# Side-chain recognition between a minibinder and a bacterial HIT domain-containing protein

The target is a bacterial HIT domain-containing protein, and the binder is a helical miniprotein of 65 residues.

Target sequence: MSDSIFTKIIKGEISAEKVYEDGLTIAFLTIQPVQPGHTLVVPKKQIDQLWDLPDEDYQALMATSKKVAKRIKDVLGVKRVGVKVIGDEVPHAHVHLIPFNSVAEFQQPPKAASSEELSGMAKKLAF

Starting binder sequence: GEERRKDRKEIAYYLAMLKEEIKNYPELVEEAEELFEEDPEEFLEMYLEGYNTPEGFAEWLRENR

All structures and all gains or losses in binding described here come from computation, and none has been checked by experiment.

The starting design meets the target with its first and third helices. On helix 1, binder Y13 sits in a hydrophobic patch formed by target I5, I9, I14, A16, F28 and I31. Binder Y14, A16 and M17 pack around it, while binder K9 hydrogen-bonds to the target backbone. On helix 3, binder Y47 rests against target I31, Q32 and A112, and binder L48 lies along the target loop from A112 to S114.

Each mutant is made from, and compared with, the current lead, meaning the best design up to that point.

## 1. E21K

Binder E21, a helix 1 glutamate with no stable target contact, becomes lysine. The mutation is predicted to boost binding.

K21 hydrogen-bonds to target Q32. Nearby, binder M17 gains contact with target E89 and binder E20 with target I5, although binder Y14 loses some of its hold on target A113 and S115. The long lysine probably helps by delivering a donor to the glutamine amide. E21K is carried forward.

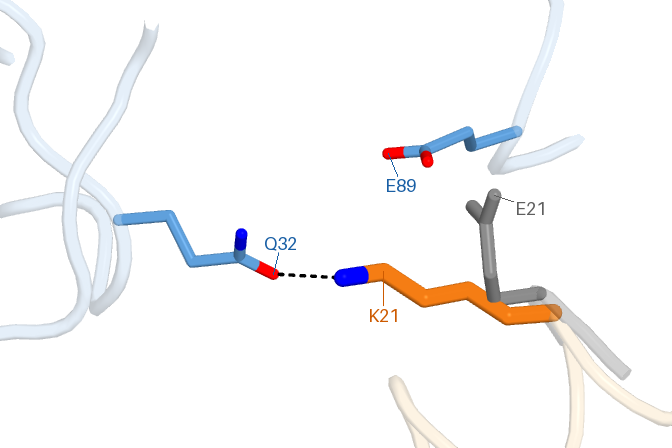
E21K is shown near target Q32 and E89, with the old side chain in gray, the new one in orange and target residues in blue. The close-ups each come from a single predicted structure, whose polar contacts are dashed; the text goes by what most predictions agree on, which may be fewer bonds.

## 2. Y13S and E20P

Serine replaces binder Y13, which occupies the hydrophobic patch, and proline replaces binder E20, which touches target I5. The modelled interaction gets much weaker.

No reliable bound arrangement emerges. Serine lacks the ring's broad surface and proline tends to disrupt helices, so either mutation could be responsible. Neither is kept.

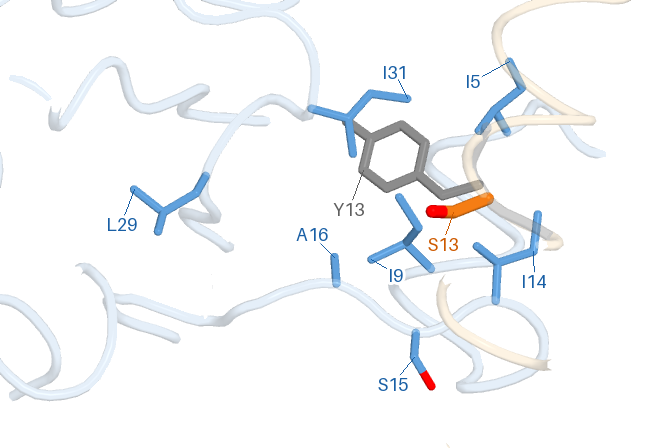
Y13S is overlaid on the earlier design's pose, among target residues including I5, I9, I14 and I31.

## 3. E10K

Binder E10 on helix 1 lies close to another glutamate, target E17, and is changed to lysine. A large boost in binding is predicted.

K10 forms a salt bridge with target E17. The gain is probably so large because one substitution both removes a repulsion and supplies an attraction. The current lead now carries E10K and E21K.

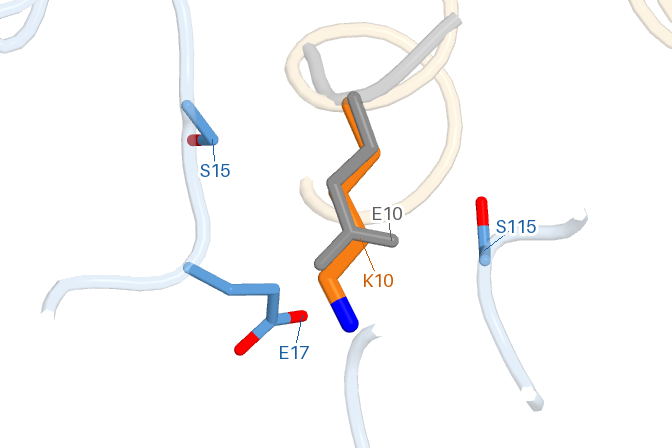
E10K is shown with target S15, E17 and S115.

## 4. A16E

Glutamate replaces binder A16, whose methyl group rests on target I5. Predicted binding is essentially unchanged.

The glutamate touches target I5 and I14 and forms a salt bridge with target K8. Target I14 also gains contact with binder A12 but loses it with binder Y13. The ion pair may only just repay this rearrangement and the cost of placing a charge beside nonpolar groups. Alanine stays.

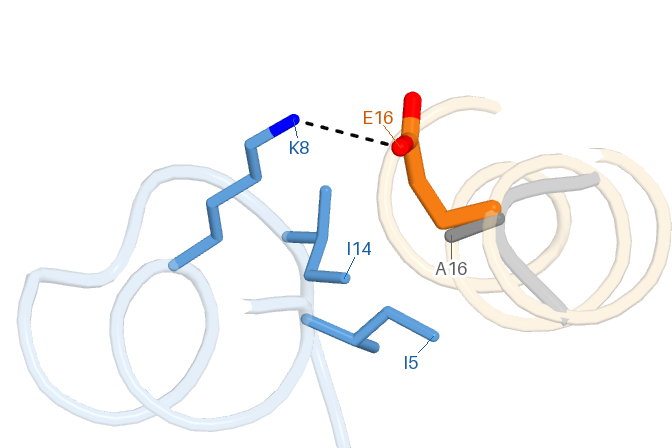
A16E appears beside target I5, K8 and I14.

## 5. A12M

Binder A12 on helix 1 only grazes target I14, and is lengthened to methionine. The modelled interaction is about as strong as before.

M12 does settle against target I14. Plausibly, the surface buried at this edge of the patch is worth no more than the cost of ordering a flexible chain. The mutation is not adopted.

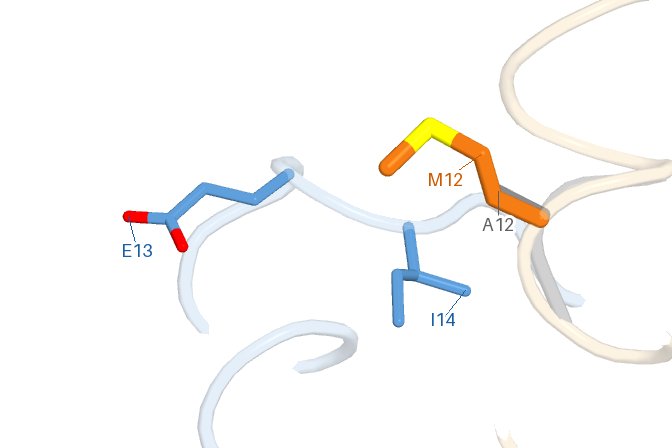
A12M is drawn with target E13 and I14.

## 6. E20K

Binder E20, which leans on target I5, has its charge reversed by mutation to lysine. This is predicted to diminish binding sharply.

K20 lies against target E89 instead, but forms no salt bridge. Binder M17 loses the contact it has with target I5 in the current lead, and binder Y47 parts from target I31. The lost hydrophobic packing may explain the result, and a nearby opposite charge evidently does not guarantee an ion pair. The current lead stands.

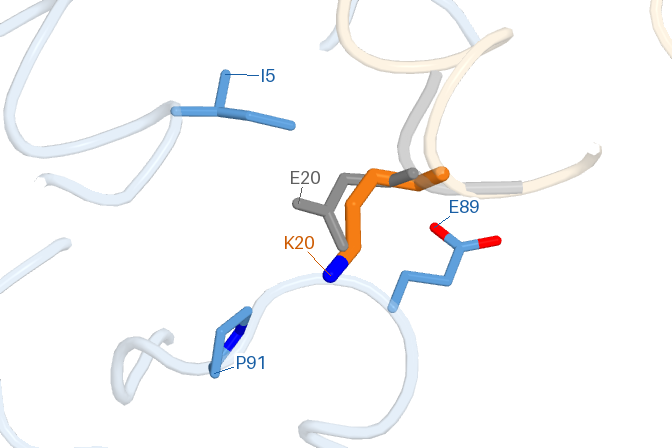
E20K is shown near target I5, E89 and P91.

## 7. M17E

Binder M17 lies among target I5, I31 and V90, and is exchanged for glutamate. The modelled interaction weakens greatly.

Of those partners the glutamate keeps only I31, and its charge sits near target E89. The hydrogen bond from binder K21 to target Q32 also disappears. Repulsion probably compounds the loss of nonpolar contact, and methionine is retained.

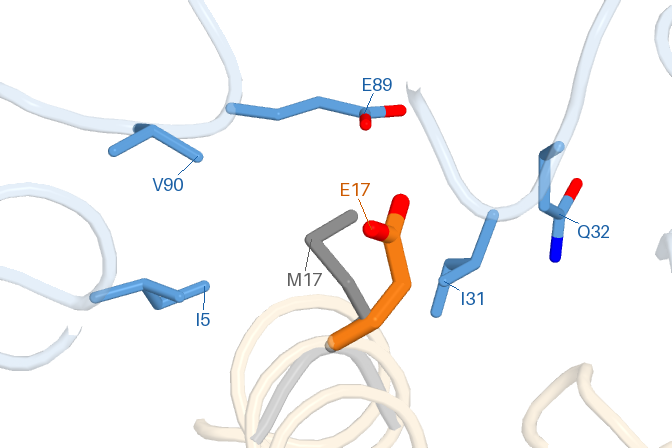
M17E appears among target I5, I31, Q32, E89 and V90.

## 8. K9Y and Y13F

Binder K9, which hydrogen-bonds to the backbone of target G12 and S15, becomes tyrosine, while binder Y13 in the hydrophobic patch becomes phenylalanine. Together they are predicted to diminish binding severely.

The mutant cannot be placed on the target with confidence. Losing the lysine amine, losing the tyrosine hydroxyl or adding bulk at position 9 could each matter, and the pair does not distinguish them. Both mutations are set aside.

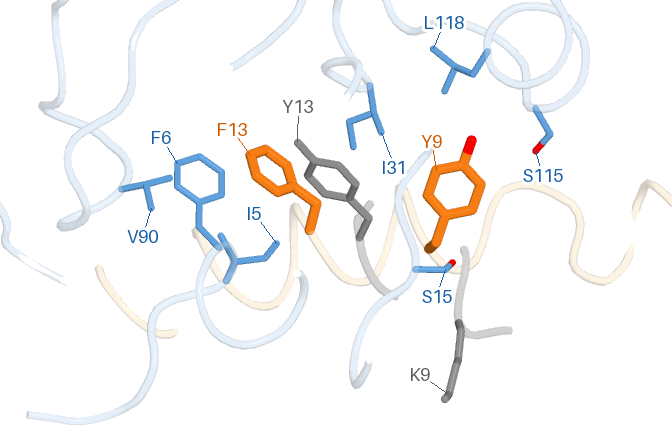
Y13F and K9Y are shown with target residues including I5, F6, S15 and I31.

## 9. K9T

Binder K9 alone changes, this time to threonine. The lysine bonds to the backbone of target G12, and its own main chain pairs with that of target S15. The result is a much weaker modelled interaction.

T9 touches target S15 but makes neither hydrogen bond. A short, branched side chain probably cannot reach G12 and may hinder the close approach of the two backbones. Lysine stays.

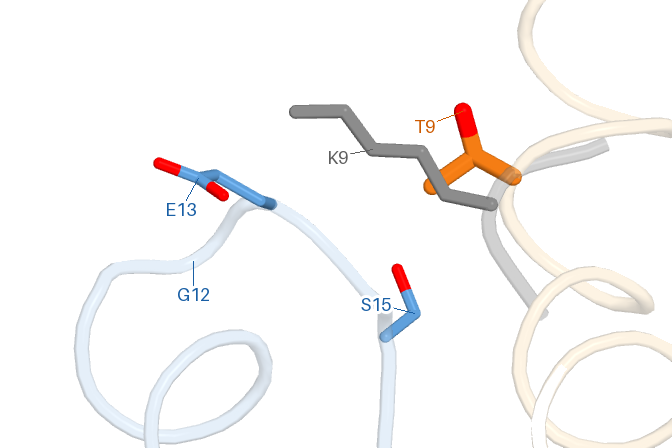
K9T is drawn beside target G12, E13 and S15.

## 10. D7R and E20L

On helix 1, binder D7, which has no persistent target partner, becomes arginine, and binder E20, against target I5, becomes leucine. The modelled interaction gets stronger.

R7 forms a salt bridge with target E116, while L20 spans target I5 and V90. Both look complementary, one matching an acid and the other a nonpolar surface, but their contributions cannot be separated. Both join E10K and E21K in the current lead.

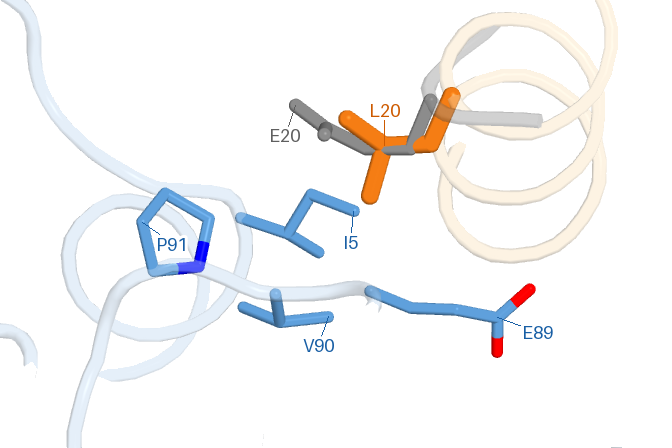
E20L is shown with target I5, E89, V90 and P91.

## 11. Y14W and M17T

Binder Y14, which touches target I31 and hydrogen-bonds to the backbone of target A113 and S115, becomes tryptophan. Binder M17, among target I5, I31 and V90, becomes threonine. Little change in binding is predicted.

W14 keeps the I31 contact and the A113 bond, and spreads over target S114, S115 and L118, though without the S115 bond. T17 reaches only target I31. Binder L20 also loses target V90, and binder L48 loses target A113. The larger ring may offset these losses, or both mutations may be nearly neutral. Neither is carried forward.

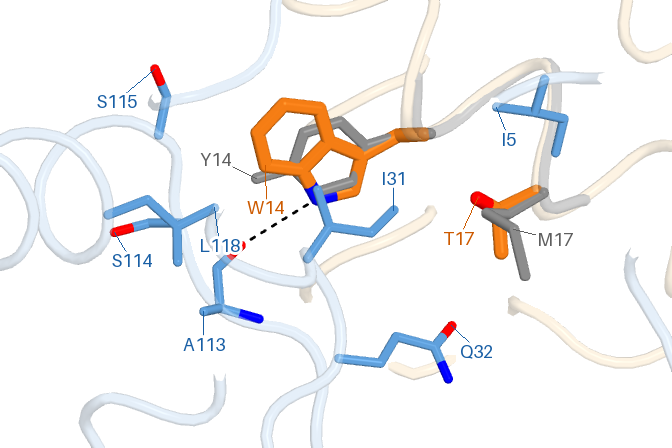
Y14W and M17T appear with target residues including I5, I31, A113, S115 and L118.

## 12. Y13A and N52H

Binder Y13 in the hydrophobic patch is cut back to alanine, and binder N52, a loop residue that brushes target A112, becomes histidine. Predicted binding diminishes steeply.

The alanine makes only glancing contact with the patch, and H52 merely skims target Q32 and A112. Binder M17 and L20 both lose target V90, and L20 loses target I5 as well. Removal of the ring is a plausible cause of this wider loosening, although an effect of N52H cannot be excluded. The mutant is dropped.

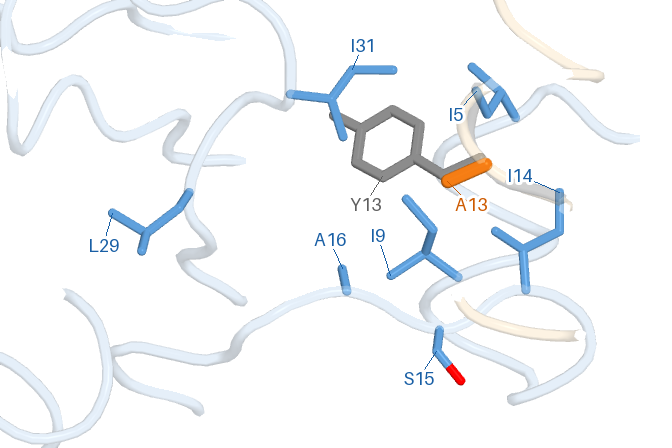
Y13A is shown among target residues including I5, I9, I14 and I31.

## 13. L48F

On helix 3, binder L48 lies along target A112, A113 and S114, and is enlarged to phenylalanine. The modelled interaction gets weaker.

F48 touches the same residues, and binder K9 gains contact with target E13. However, binder Y47 no longer packs against target Q32 and A112, and binder M17 loses target V90. The rigid ring seems to fit only at its neighbours' expense, so leucine remains.

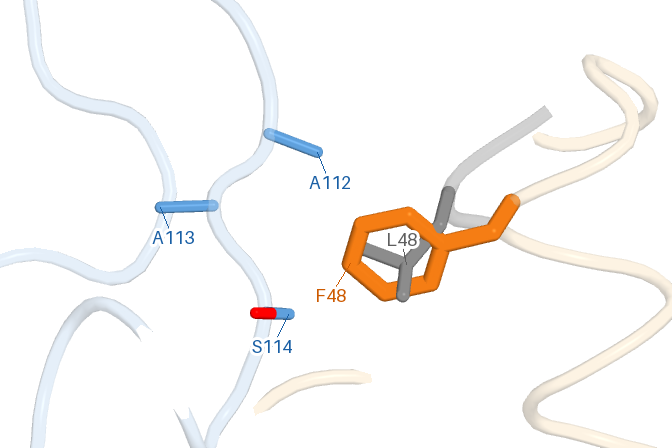
L48F is drawn alongside target A112, A113 and S114.

## 14. M17F

Phenylalanine replaces binder M17, which contacts target I5, I31 and V90. The mutation is predicted to leave binding about where it was.

F17 keeps target I31 and V90, and trades I5 for Q32 and E89. Taken with the threonine and glutamate mutants, this suggests a site more tolerant of altered shape than of negative charge. The current lead is unchanged.

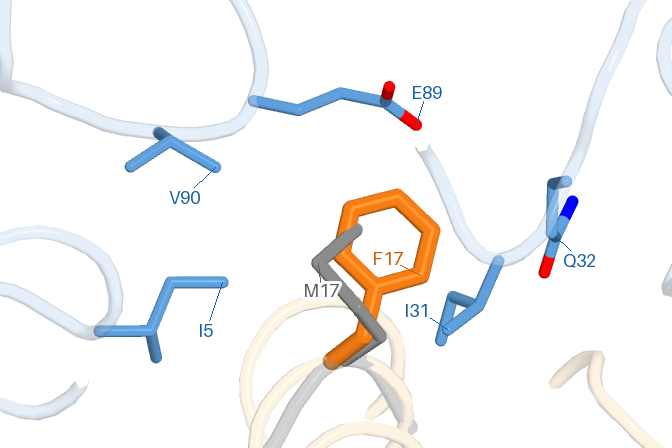
M17F appears with target I5, I31, Q32, E89 and V90.

## 15. A12V

Binder A12, in marginal contact with target I14, becomes valine. The prediction is for diminished binding.

V12 packs against target I14, as methionine does without penalty, so the contacts do not explain the loss. One possibility is that valine, branched next to the backbone, suits the helix less well than alanine or methionine. Alanine is kept.

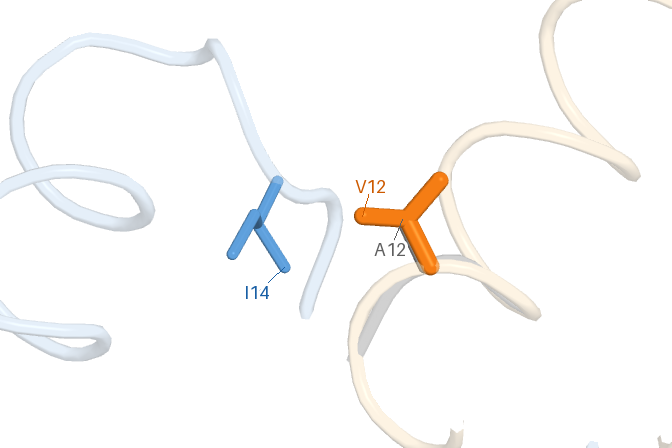
A12V is shown next to target I14.

## 16. K10E and Y13D

Binder K10, salt-bridged to target E17, reverts to glutamate, and binder Y13 in the hydrophobic patch becomes aspartate. The modelled interaction becomes far weaker.

There is no dependable structure from which to read contacts. The reversion presumably restores the repulsion relieved in mutant 3, while aspartate would bring a charge to a nonpolar surface. Their shares of the loss are unknown, and neither is retained.

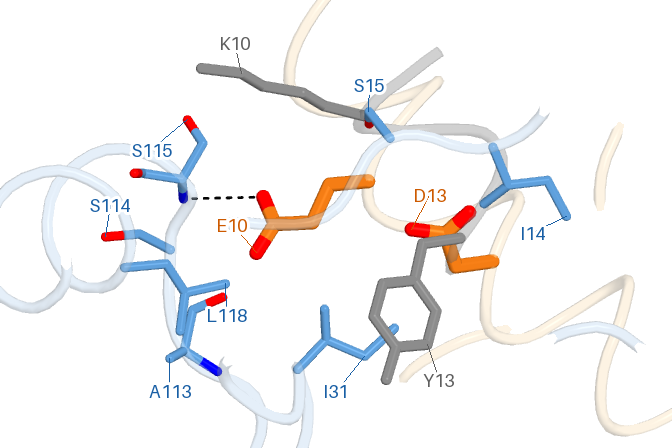
Y13D and K10E are drawn with target residues including I14, S15, I31 and S115.

## 17. Y14I

Isoleucine replaces binder Y14, which rests on target I31 and bonds to the backbone of target A113 and S115. This mutation is predicted to diminish binding greatly.

The mutant's position on the target is uncertain. Isoleucine has neither a flat ring nor a side-chain hydrogen-bond donor. Tyrosine and tryptophan have both, which suggests that hydrophobicity alone is insufficient here. Tyrosine stays.

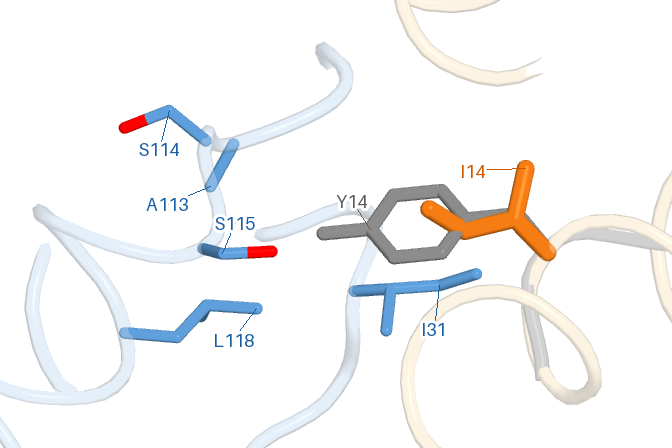
Y14I is shown with target I31, A113, S114, S115 and L118.

## The final design

The best design overall is mutant 10, which carries D7R, E10K, E20L and E21K. It is predicted to bind far more strongly than the starting design, and its interface is modelled with confidence.

Final binder sequence: GEERRKRRKKIAYYLAMLKLKIKNYPELVEEAEELFEEDPEEFLEMYLEGYNTPEGFAEWLRENR

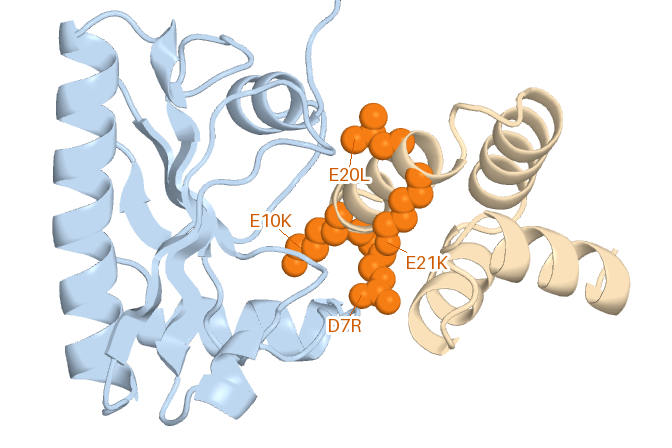
The whole final complex is shown with the target in pale blue, the binder in pale orange and the side chains that differ from the start as orange spheres.

## What this target wants from a binder

The predictions favor an aromatic centre on binder helix 1. Tyrosine at position 13 covers the patch around target I5, I14 and I31, and every mutant that replaces it fares much worse, although each also carries a second mutation. Position 14 appears to need a ring that can hydrogen-bond to the target backbone at A113. Beside these, uncharged side chains suit target I5, I31 and V90: methionine or phenylalanine at binder position 17, and leucine at 20.

Around this centre, the predictions favor long basic side chains with specific partners. Binder K9 bonds to the target backbone, K10 pairs with target E17, K21 reaches target Q32, and R7 pairs with target E116. The evidence is strongest for K9 and K10, whereas R7 and L20 are supported only as a pair. On helix 3, binder Y47 and L48 complete the interface against target Q32 and the A112 to S114 loop.

The models argue against acids at binder positions 10 and 17, lysine at 20, phenylalanine at 48, and the branched replacements threonine at 9, valine at 12 and isoleucine at 14. Extra contacts from positions 12 and 16 bring no predicted gain, so alanine suffices at both.